Target, the TonB C-terminal domain-containing protein from Alphaproteobacteria: MKHLILASLFVAGAAAAAPTLETGSGDWSNVPQMHPRGSATIDTDVVTAMIGLVDSGECNIPGQRPGRISMSVPFLTKFDAQGLAERVVIRPVGCTRADGLLAQEVRRMVETRIFRPEGGEQEGWFRGEIAFSYFRE

Starting design, a 74-residue minibinder: MKFEYKRERSKKNPDLIILIIIVIDEKGKRYNFLDIYIGRKNFTDEMAKKLFEAIKKALENGEDYFKVIIDFLE

Predicted structure:
Amino acid sequence: MKHLILASLFVAGAAAAAPTLETGSGDWSNVPQMHPRGSATIDTDVVTAMIGLVDSGECNIPGQRPGRISMSVPFLTKFDAQGLAERVVIRPVGCTRADGLLAQEVRRMVETRIFRPEGGEQEGWFRGEIAFSYFRE
Amino acid sequence: MKFEYKRERSKKNPDLIILIIIVIDEKGKRYNFLDIYIGRKNFTDEMAKKLFEAIKKALENGEDYFKVIIDFLE
Repeated sequence: MKHLILASLFVAGAAAAAPTLETGSGDWSNVPQMHPRGSATIDTDVVTAMIGLVDSGECNIPGQRPGRISMSVPFLTKFDAQGLAERVVIRPVGCTRADGLLAQEVRRMVETRIFRPEGGEQEGWFRGEIAFSYFRE
Repeated sequence: MKFEYKRERSKKNPDLIILIIIVIDEKGKRYNFLDIYIGRKNFTDEMAKKLFEAIKKALENGEDYFKVIIDFLE
């Protein structure tokens, strides 16, 4: 183990109290949360495409099975000074195609103001979560 | 914290019922918590109420509400 790297981490950690959010980490608990407004927020076409990926076997997502999906998808959005979305990051669900569908849907919900910054701040990182189930007989 | 629900038919797929679980926070703000899409021919208003009450109970008790939904609809 290189002592220079460890020494840098010990010191730099305190000095790097920085705006950079590690979007690949699992711990977003310090990011302010936003909640969706309105009634049904997720598009039926997206839910249908998601179940289609599981039914066909293209996606093998832990805890999901043909005819049945129940999931909660945390996400991050970075807003600019005008309150417009610059970047959307979802927590991956275990299938690239499904991740793409979910990210696109999150972007739509953010761009249509279903999710938007709450409180006084409009700029920076905010976290949200979409939760849905789909059951077919 | 309080909970309500709505029952809607999907505009894009009329064979799907959407049960929407709504949270009302301490300030009285209402927001969508969970969308449940149900492709059952005989999913009645009475079943929607029963499912909602089971979900509400799980949420109030800090229990796994996805498990409640799966057990109810399976």

The binder's third strand pairs with the target strand running from A131 to R136, beside the target's H35–D43 loop and the helix bearing T44, D45 and V47. The binder's second helix lies near target R68–S72. All structures and outcomes here are computed, and none has been checked by measurement. Each variant is built on and compared with the reference, the best design so far.

Binder loop residue R40 forms a salt bridge with target E137. What does R40N do?

Result: The variant underperforms in silico by a wide margin, and no reliable bound arrangement emerges. Short, neutral asparagine cannot keep the charge pairing, which probably helps anchor the binder.

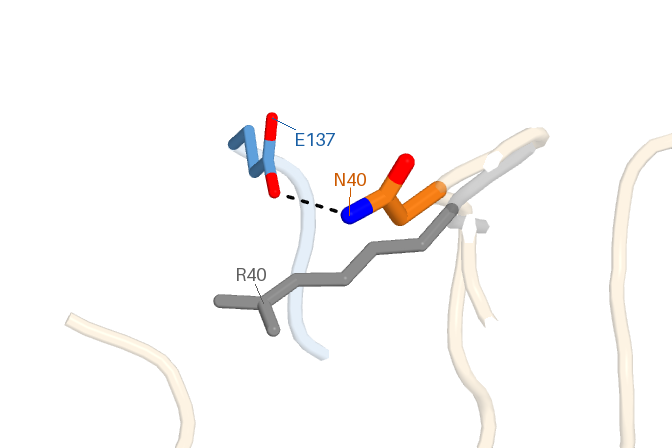
R40N beside target E137, with the old side chain in gray, the new one in orange and target residues in blue. Only one of the repeated predictions is pictured each time, with dashes for its possible hydrogen bonds; the text counts only contacts that most of the models share.

Binder D35 hydrogen-bonds to the backbone of target T41 and I42, L73 rests on target F135, and E74 pairs with target R68. How does D35T/L73W/E74Y fare?

Result: It heavily underperforms in silico. T35 keeps the strand pairing but loses the bonds to the loop, W73 still meets F135, and Y74 trades the salt bridge for hydrogen bonds to target R65 and R68. Added bulk may be responsible, but no single replacement can be blamed.

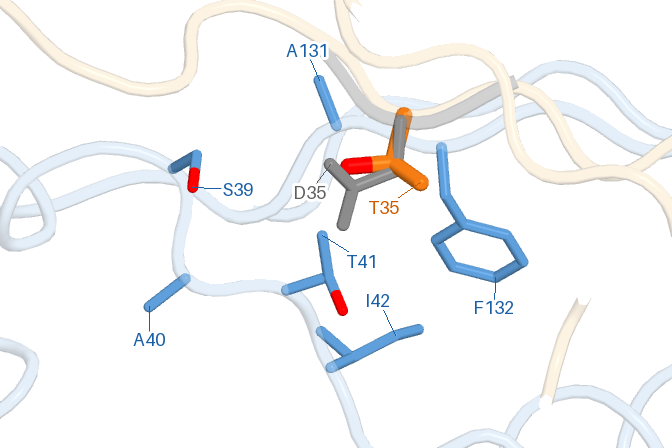
D35T near target T41, I42, A131 and F132.

On the binder's third strand, Y37 lies against target T44, V47 and Y134 and hydrogen-bonds to the I42 backbone. What follows from Y37V?

Result: Valine falls far short of the reference in silico. It still touches V47 and Y134 but loses T44, the I42 bond and a backbone bond to target F135. It is probably too small to span this space.

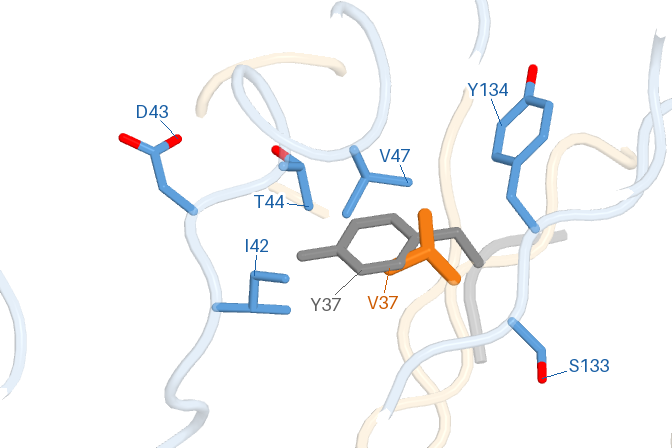
Y37V among target I42, T44, V47 and Y134.

Earlier in that strand, binder N32 touches target S39 and hydrogen-bonds to its backbone. What is the effect of N32A?

Result: This variant outperforms in silico and becomes the reference. A32 stays against S39 and gains a backbone hydrogen bond to target G38. A smaller side chain may let the two backbones approach more closely.

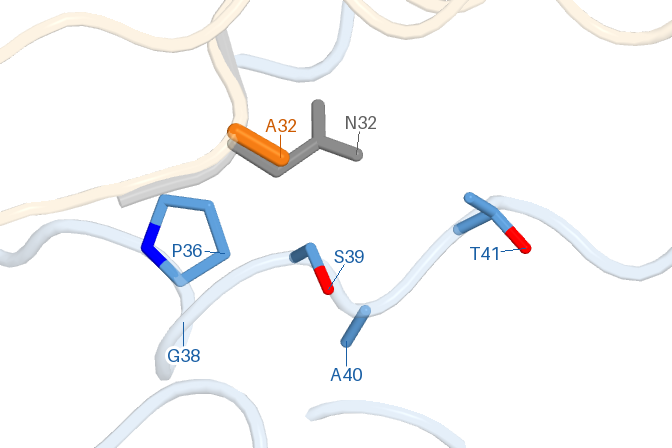
N32A beside target G38 and S39.

Binder F33, also in the third strand, only grazes target A131. How does F33P compare?

Result: In silico it underperforms badly. P33 merely brushes target P36 and A131, while binder I20 and Y37 lose their contacts with target T41 and T44, respectively. Proline lacks a backbone NH and probably distorts the strand, though losing the ring could also weaken the binder's fold.

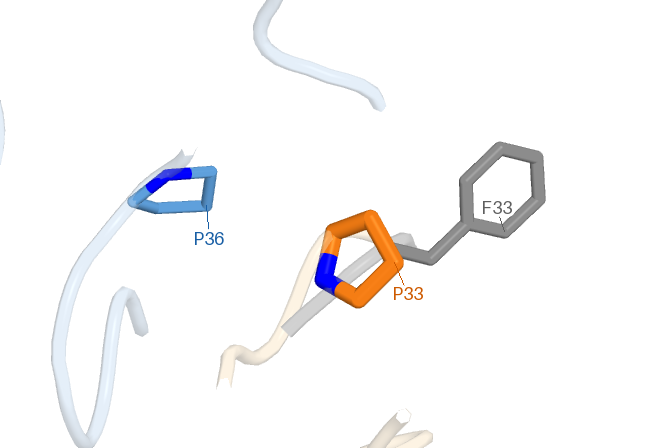
F33P near target P36.

Binder G39, at the end of the strand, makes a backbone hydrogen bond with target F135. What happens with G39P?

Result: The variant underperforms severely in silico. Proline touches target Y134, F135 and R136, but the hydrogen bond is gone. The added contact apparently cannot make up for interrupted strand pairing.

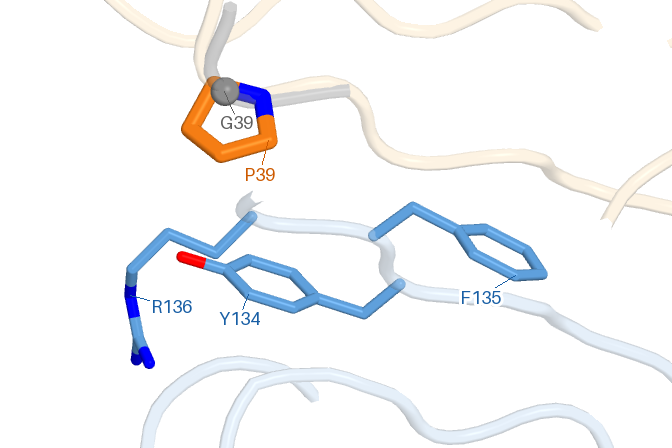
G39P against target Y134, F135 and R136.

In the reference, binder D35 touches target T41, hydrogen-bonds to the I42 backbone and pairs with A131 and S133. What does D35S do?

Result: Serine outperforms aspartate in silico and is carried forward. It gives up the I42 bond but keeps the rest, and binder Y37 now lies against I42. A small, neutral residue may be easier to bury here than a carboxylate.

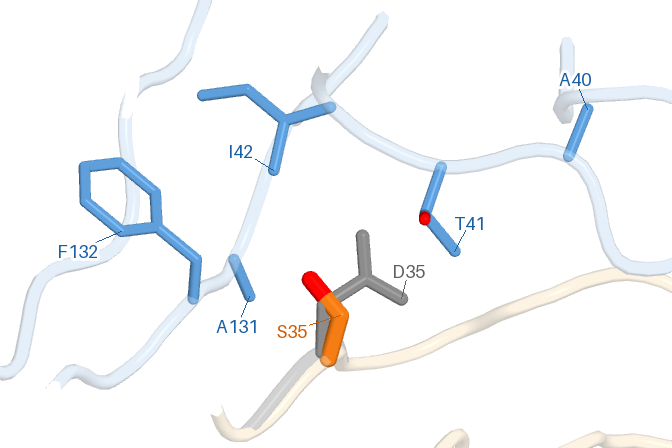
D35S near target T41, I42, A131 and F132.

Binder L34 sits against target A131 and F132. How does L34M fare?

Result: The two designs are about level in silico, so leucine stays. Methionine touches the same residues, suggesting that either hydrophobic side chain serves.

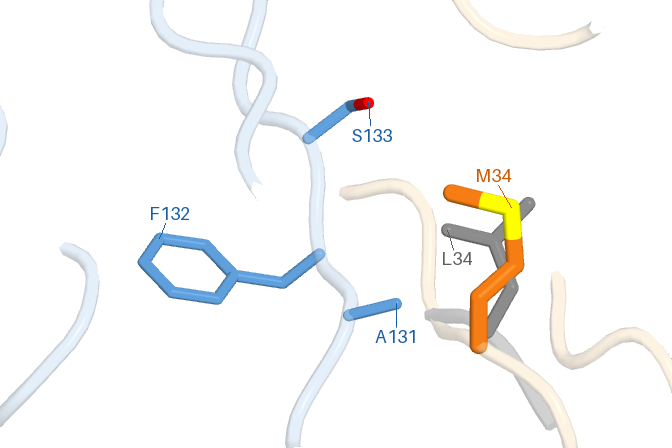
L34M beside target A131 and F132.

Binder Y37 contacts target I42, T44, V47 and Y134, I70 in the second helix touches target R68 and F135, and E74 now has no lasting partner. What comes of Y37F/I70D/E74Q?

Result: The combination outperforms in silico and is the new reference. F37 keeps the ring's contacts without the hydroxyl's bond to I42. D70 forms salt bridges with target R65 and R68 while still touching F135, and Q74 skims R68. The new charge pairing is a plausible reason, but the replacements are not tested separately.

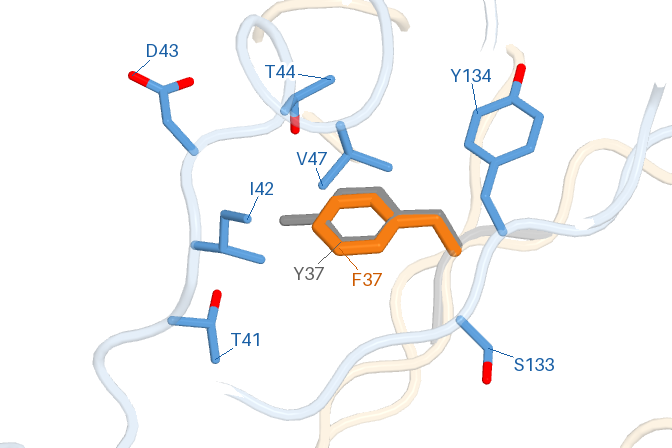
Y37F among target I42, T44, V47 and Y134.

Binder loop residue K41 makes only glancing contact with target E137. What is the effect of K41N?

Result: Little changes in silico, and lysine is retained. N41 has no persistent target contact. Unlike its neighbor R40, this position seems to contribute little.

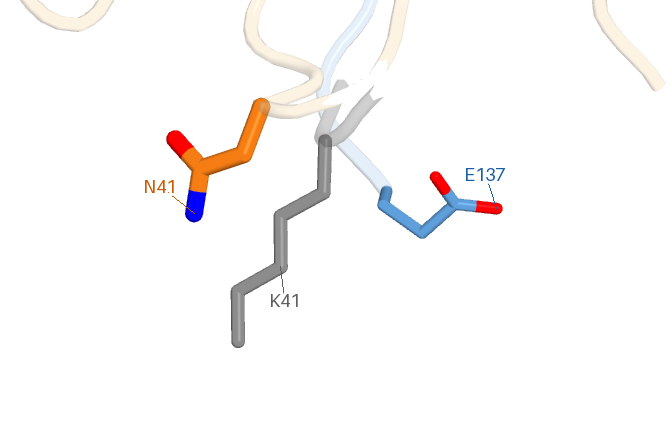
K41N near target E137.

In another binder loop, S10 hydrogen-bonds to target T44. How does S10G compare?

Result: It roughly matches the reference in silico and is not adopted. The bond disappears, and binder K12 loses its contacts with target D43 and T44, while binder S35 and L73 gain hydrogen bonds to target T41 and R68, respectively. These shifts may offset one another.

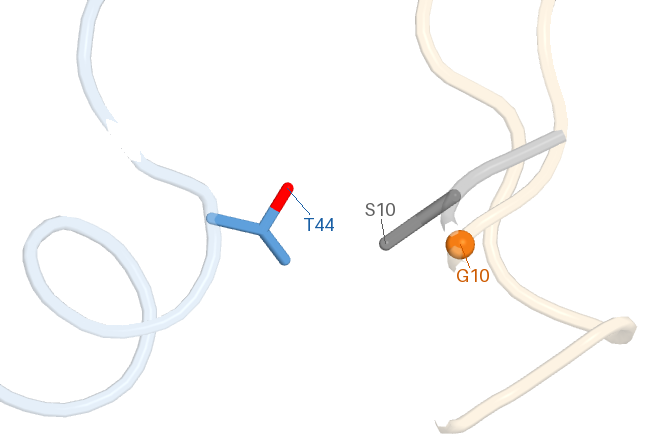
S10G near target T44.

Binder K12 forms salt bridges with target D43 and D45, A32 bonds to the target G38 backbone, and F37 lies among target I42, T44, V47 and Y134. What does K12H/A32V/F37I do?

Result: This variant greatly underperforms in silico. H12 has a hydrogen bond to D45 in place of the salt bridges, V32 loses the G38 bond, and I37 no longer reaches I42. Any of these losses could contribute.

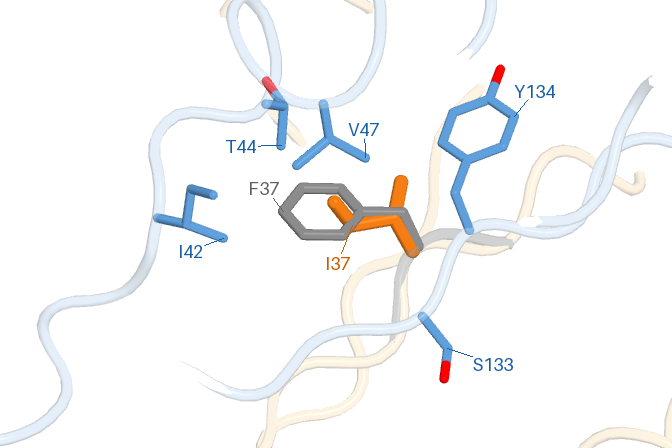
F37I among target I42, T44, V47 and Y134.

Q74, the binder's last residue, lightly brushes target R68. What happens with Q74N?

Result: The variant performs about equally in silico, leaving the reference unchanged. The shorter amide makes no steady contact, so the touch on R68 probably matters little.

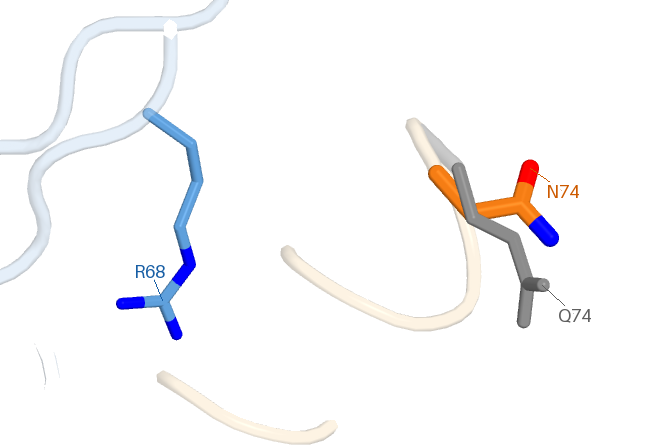
Q74N near target R68.

On the binder's second strand, I18 is only just in contact with target T44. How does I18E fare?

Result: Glutamate underperforms in silico. It gains a hydrogen bond to target T41, while binder K12 loses contact with T44. The contacts give no clear explanation, though a negative charge may sit poorly near target D43 and D45.

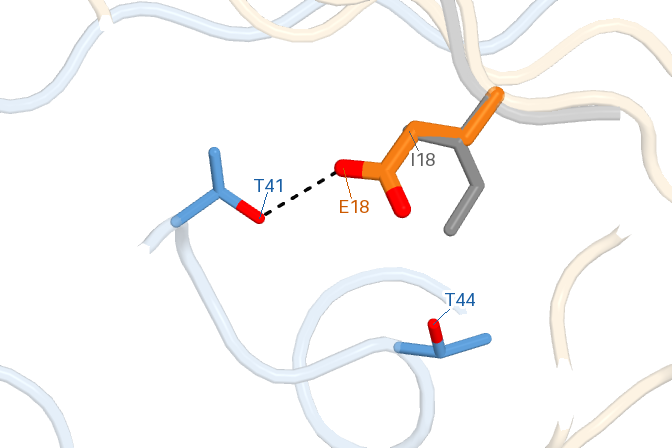
I18E near target T41 and T44.

Binder K12 pairs with target D43 and D45, loop residue L16 rests on target Y134, and S35 touches target T41. What follows from K12H/L16Y/S35D?

Result: The outcome is a large underperformance in silico. H12 keeps only a contact with target T44, although Y16 adds a hydrogen bond to Y134 and D35 regains one to the I42 backbone. The lost salt bridges and the return of aspartate are both plausible causes.

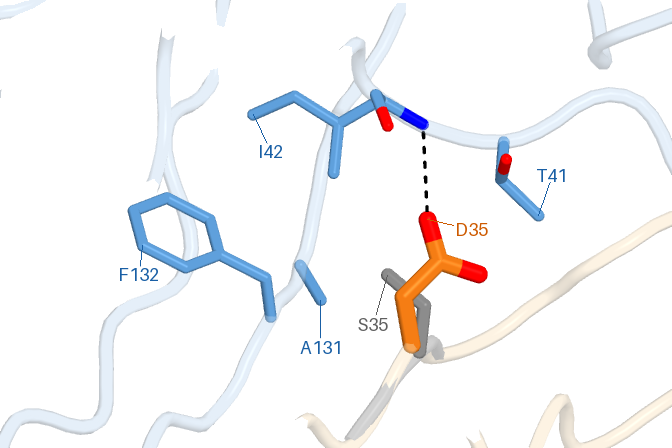
S35D near target T41, I42, A131 and F132.

Binder K12 pairs with target D43 and D45, A32 sits against target G38 and S39, and D70 pairs with target R65 and R68. How does K12Y/A32I/D70M compare?

Result: It underperforms drastically in silico, with no dependable placement on the target. Removing both charged side chains while enlarging position 32 probably costs too much, though their shares are unknown.

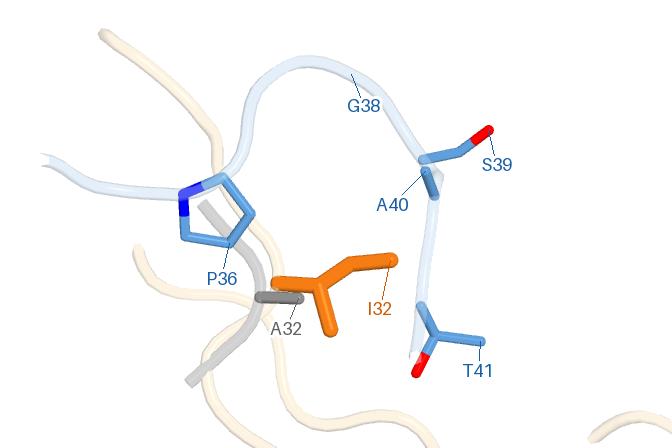
A32I beside target G38 and S39.

Binder L16 lies against target Y134. What is the effect of L16Q?

Result: The variant holds about even in silico, and leucine is kept. Q16 only skims target T44 and Y134, and binder S10 and K12 lose some contacts while binder I69 gains one with target S133. Close hydrophobic contact at position 16 appears dispensable.

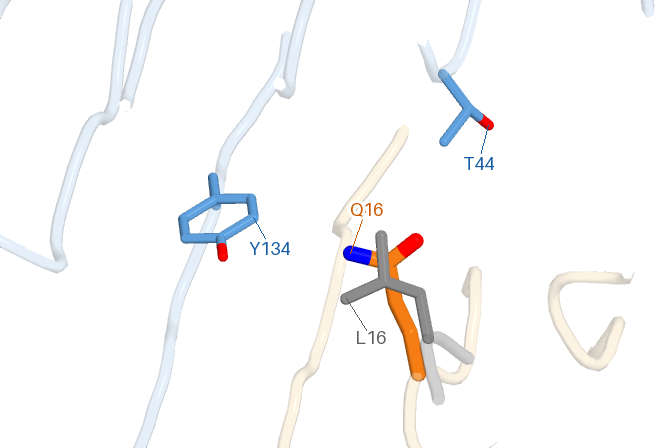
L16Q near target T44 and Y134.

The best design overall carries N32A/D35S/Y37F/I70D/E74Q and far outperforms the start in silico, with a confidently predicted interface: MKFEYKRERSKKNPDLIILIIIVIDEKGKRYAFLSIFIGRKNFTDEMAKKLFEAIKKALENGEDYFKVIDDFLQ

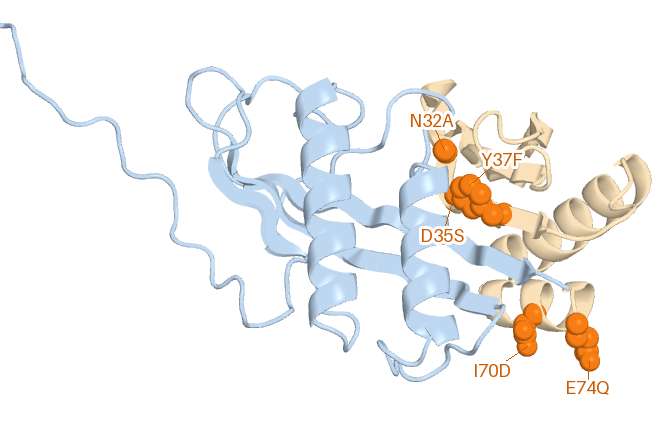
The final complex, with the target in pale blue, the binder in pale orange and the side chains that differ from the start as orange spheres.

For this target, the predictions favor an unbroken binder strand, with backbone hydrogen bonds from positions 35, 37 and 39 to target A131, S133, F135 and E137. Along it they favor small residues facing the target loop, alanine at 32 and serine at 35, with leucine or methionine at 34 and an aromatic ring at 37 against target I42, T44, V47 and Y134.

Around that strand, the favored design matches charges: binder R40 with target E137, K12 with target D43 and D45, and D70 with target R65 and R68. Only R40 is tested alone, so the case for the other two is weaker. Binder I69 and L73 cover target F135, and F66 lies against target S70–S72.

Binder positions 10, 16, 41 and 74 tolerate the single replacements tried. The predictions argue against proline at 33 or 39, valine at 37, asparagine at 40 and glutamate at 18 and, less certainly, against larger residues at 32 or removing the charge at 12.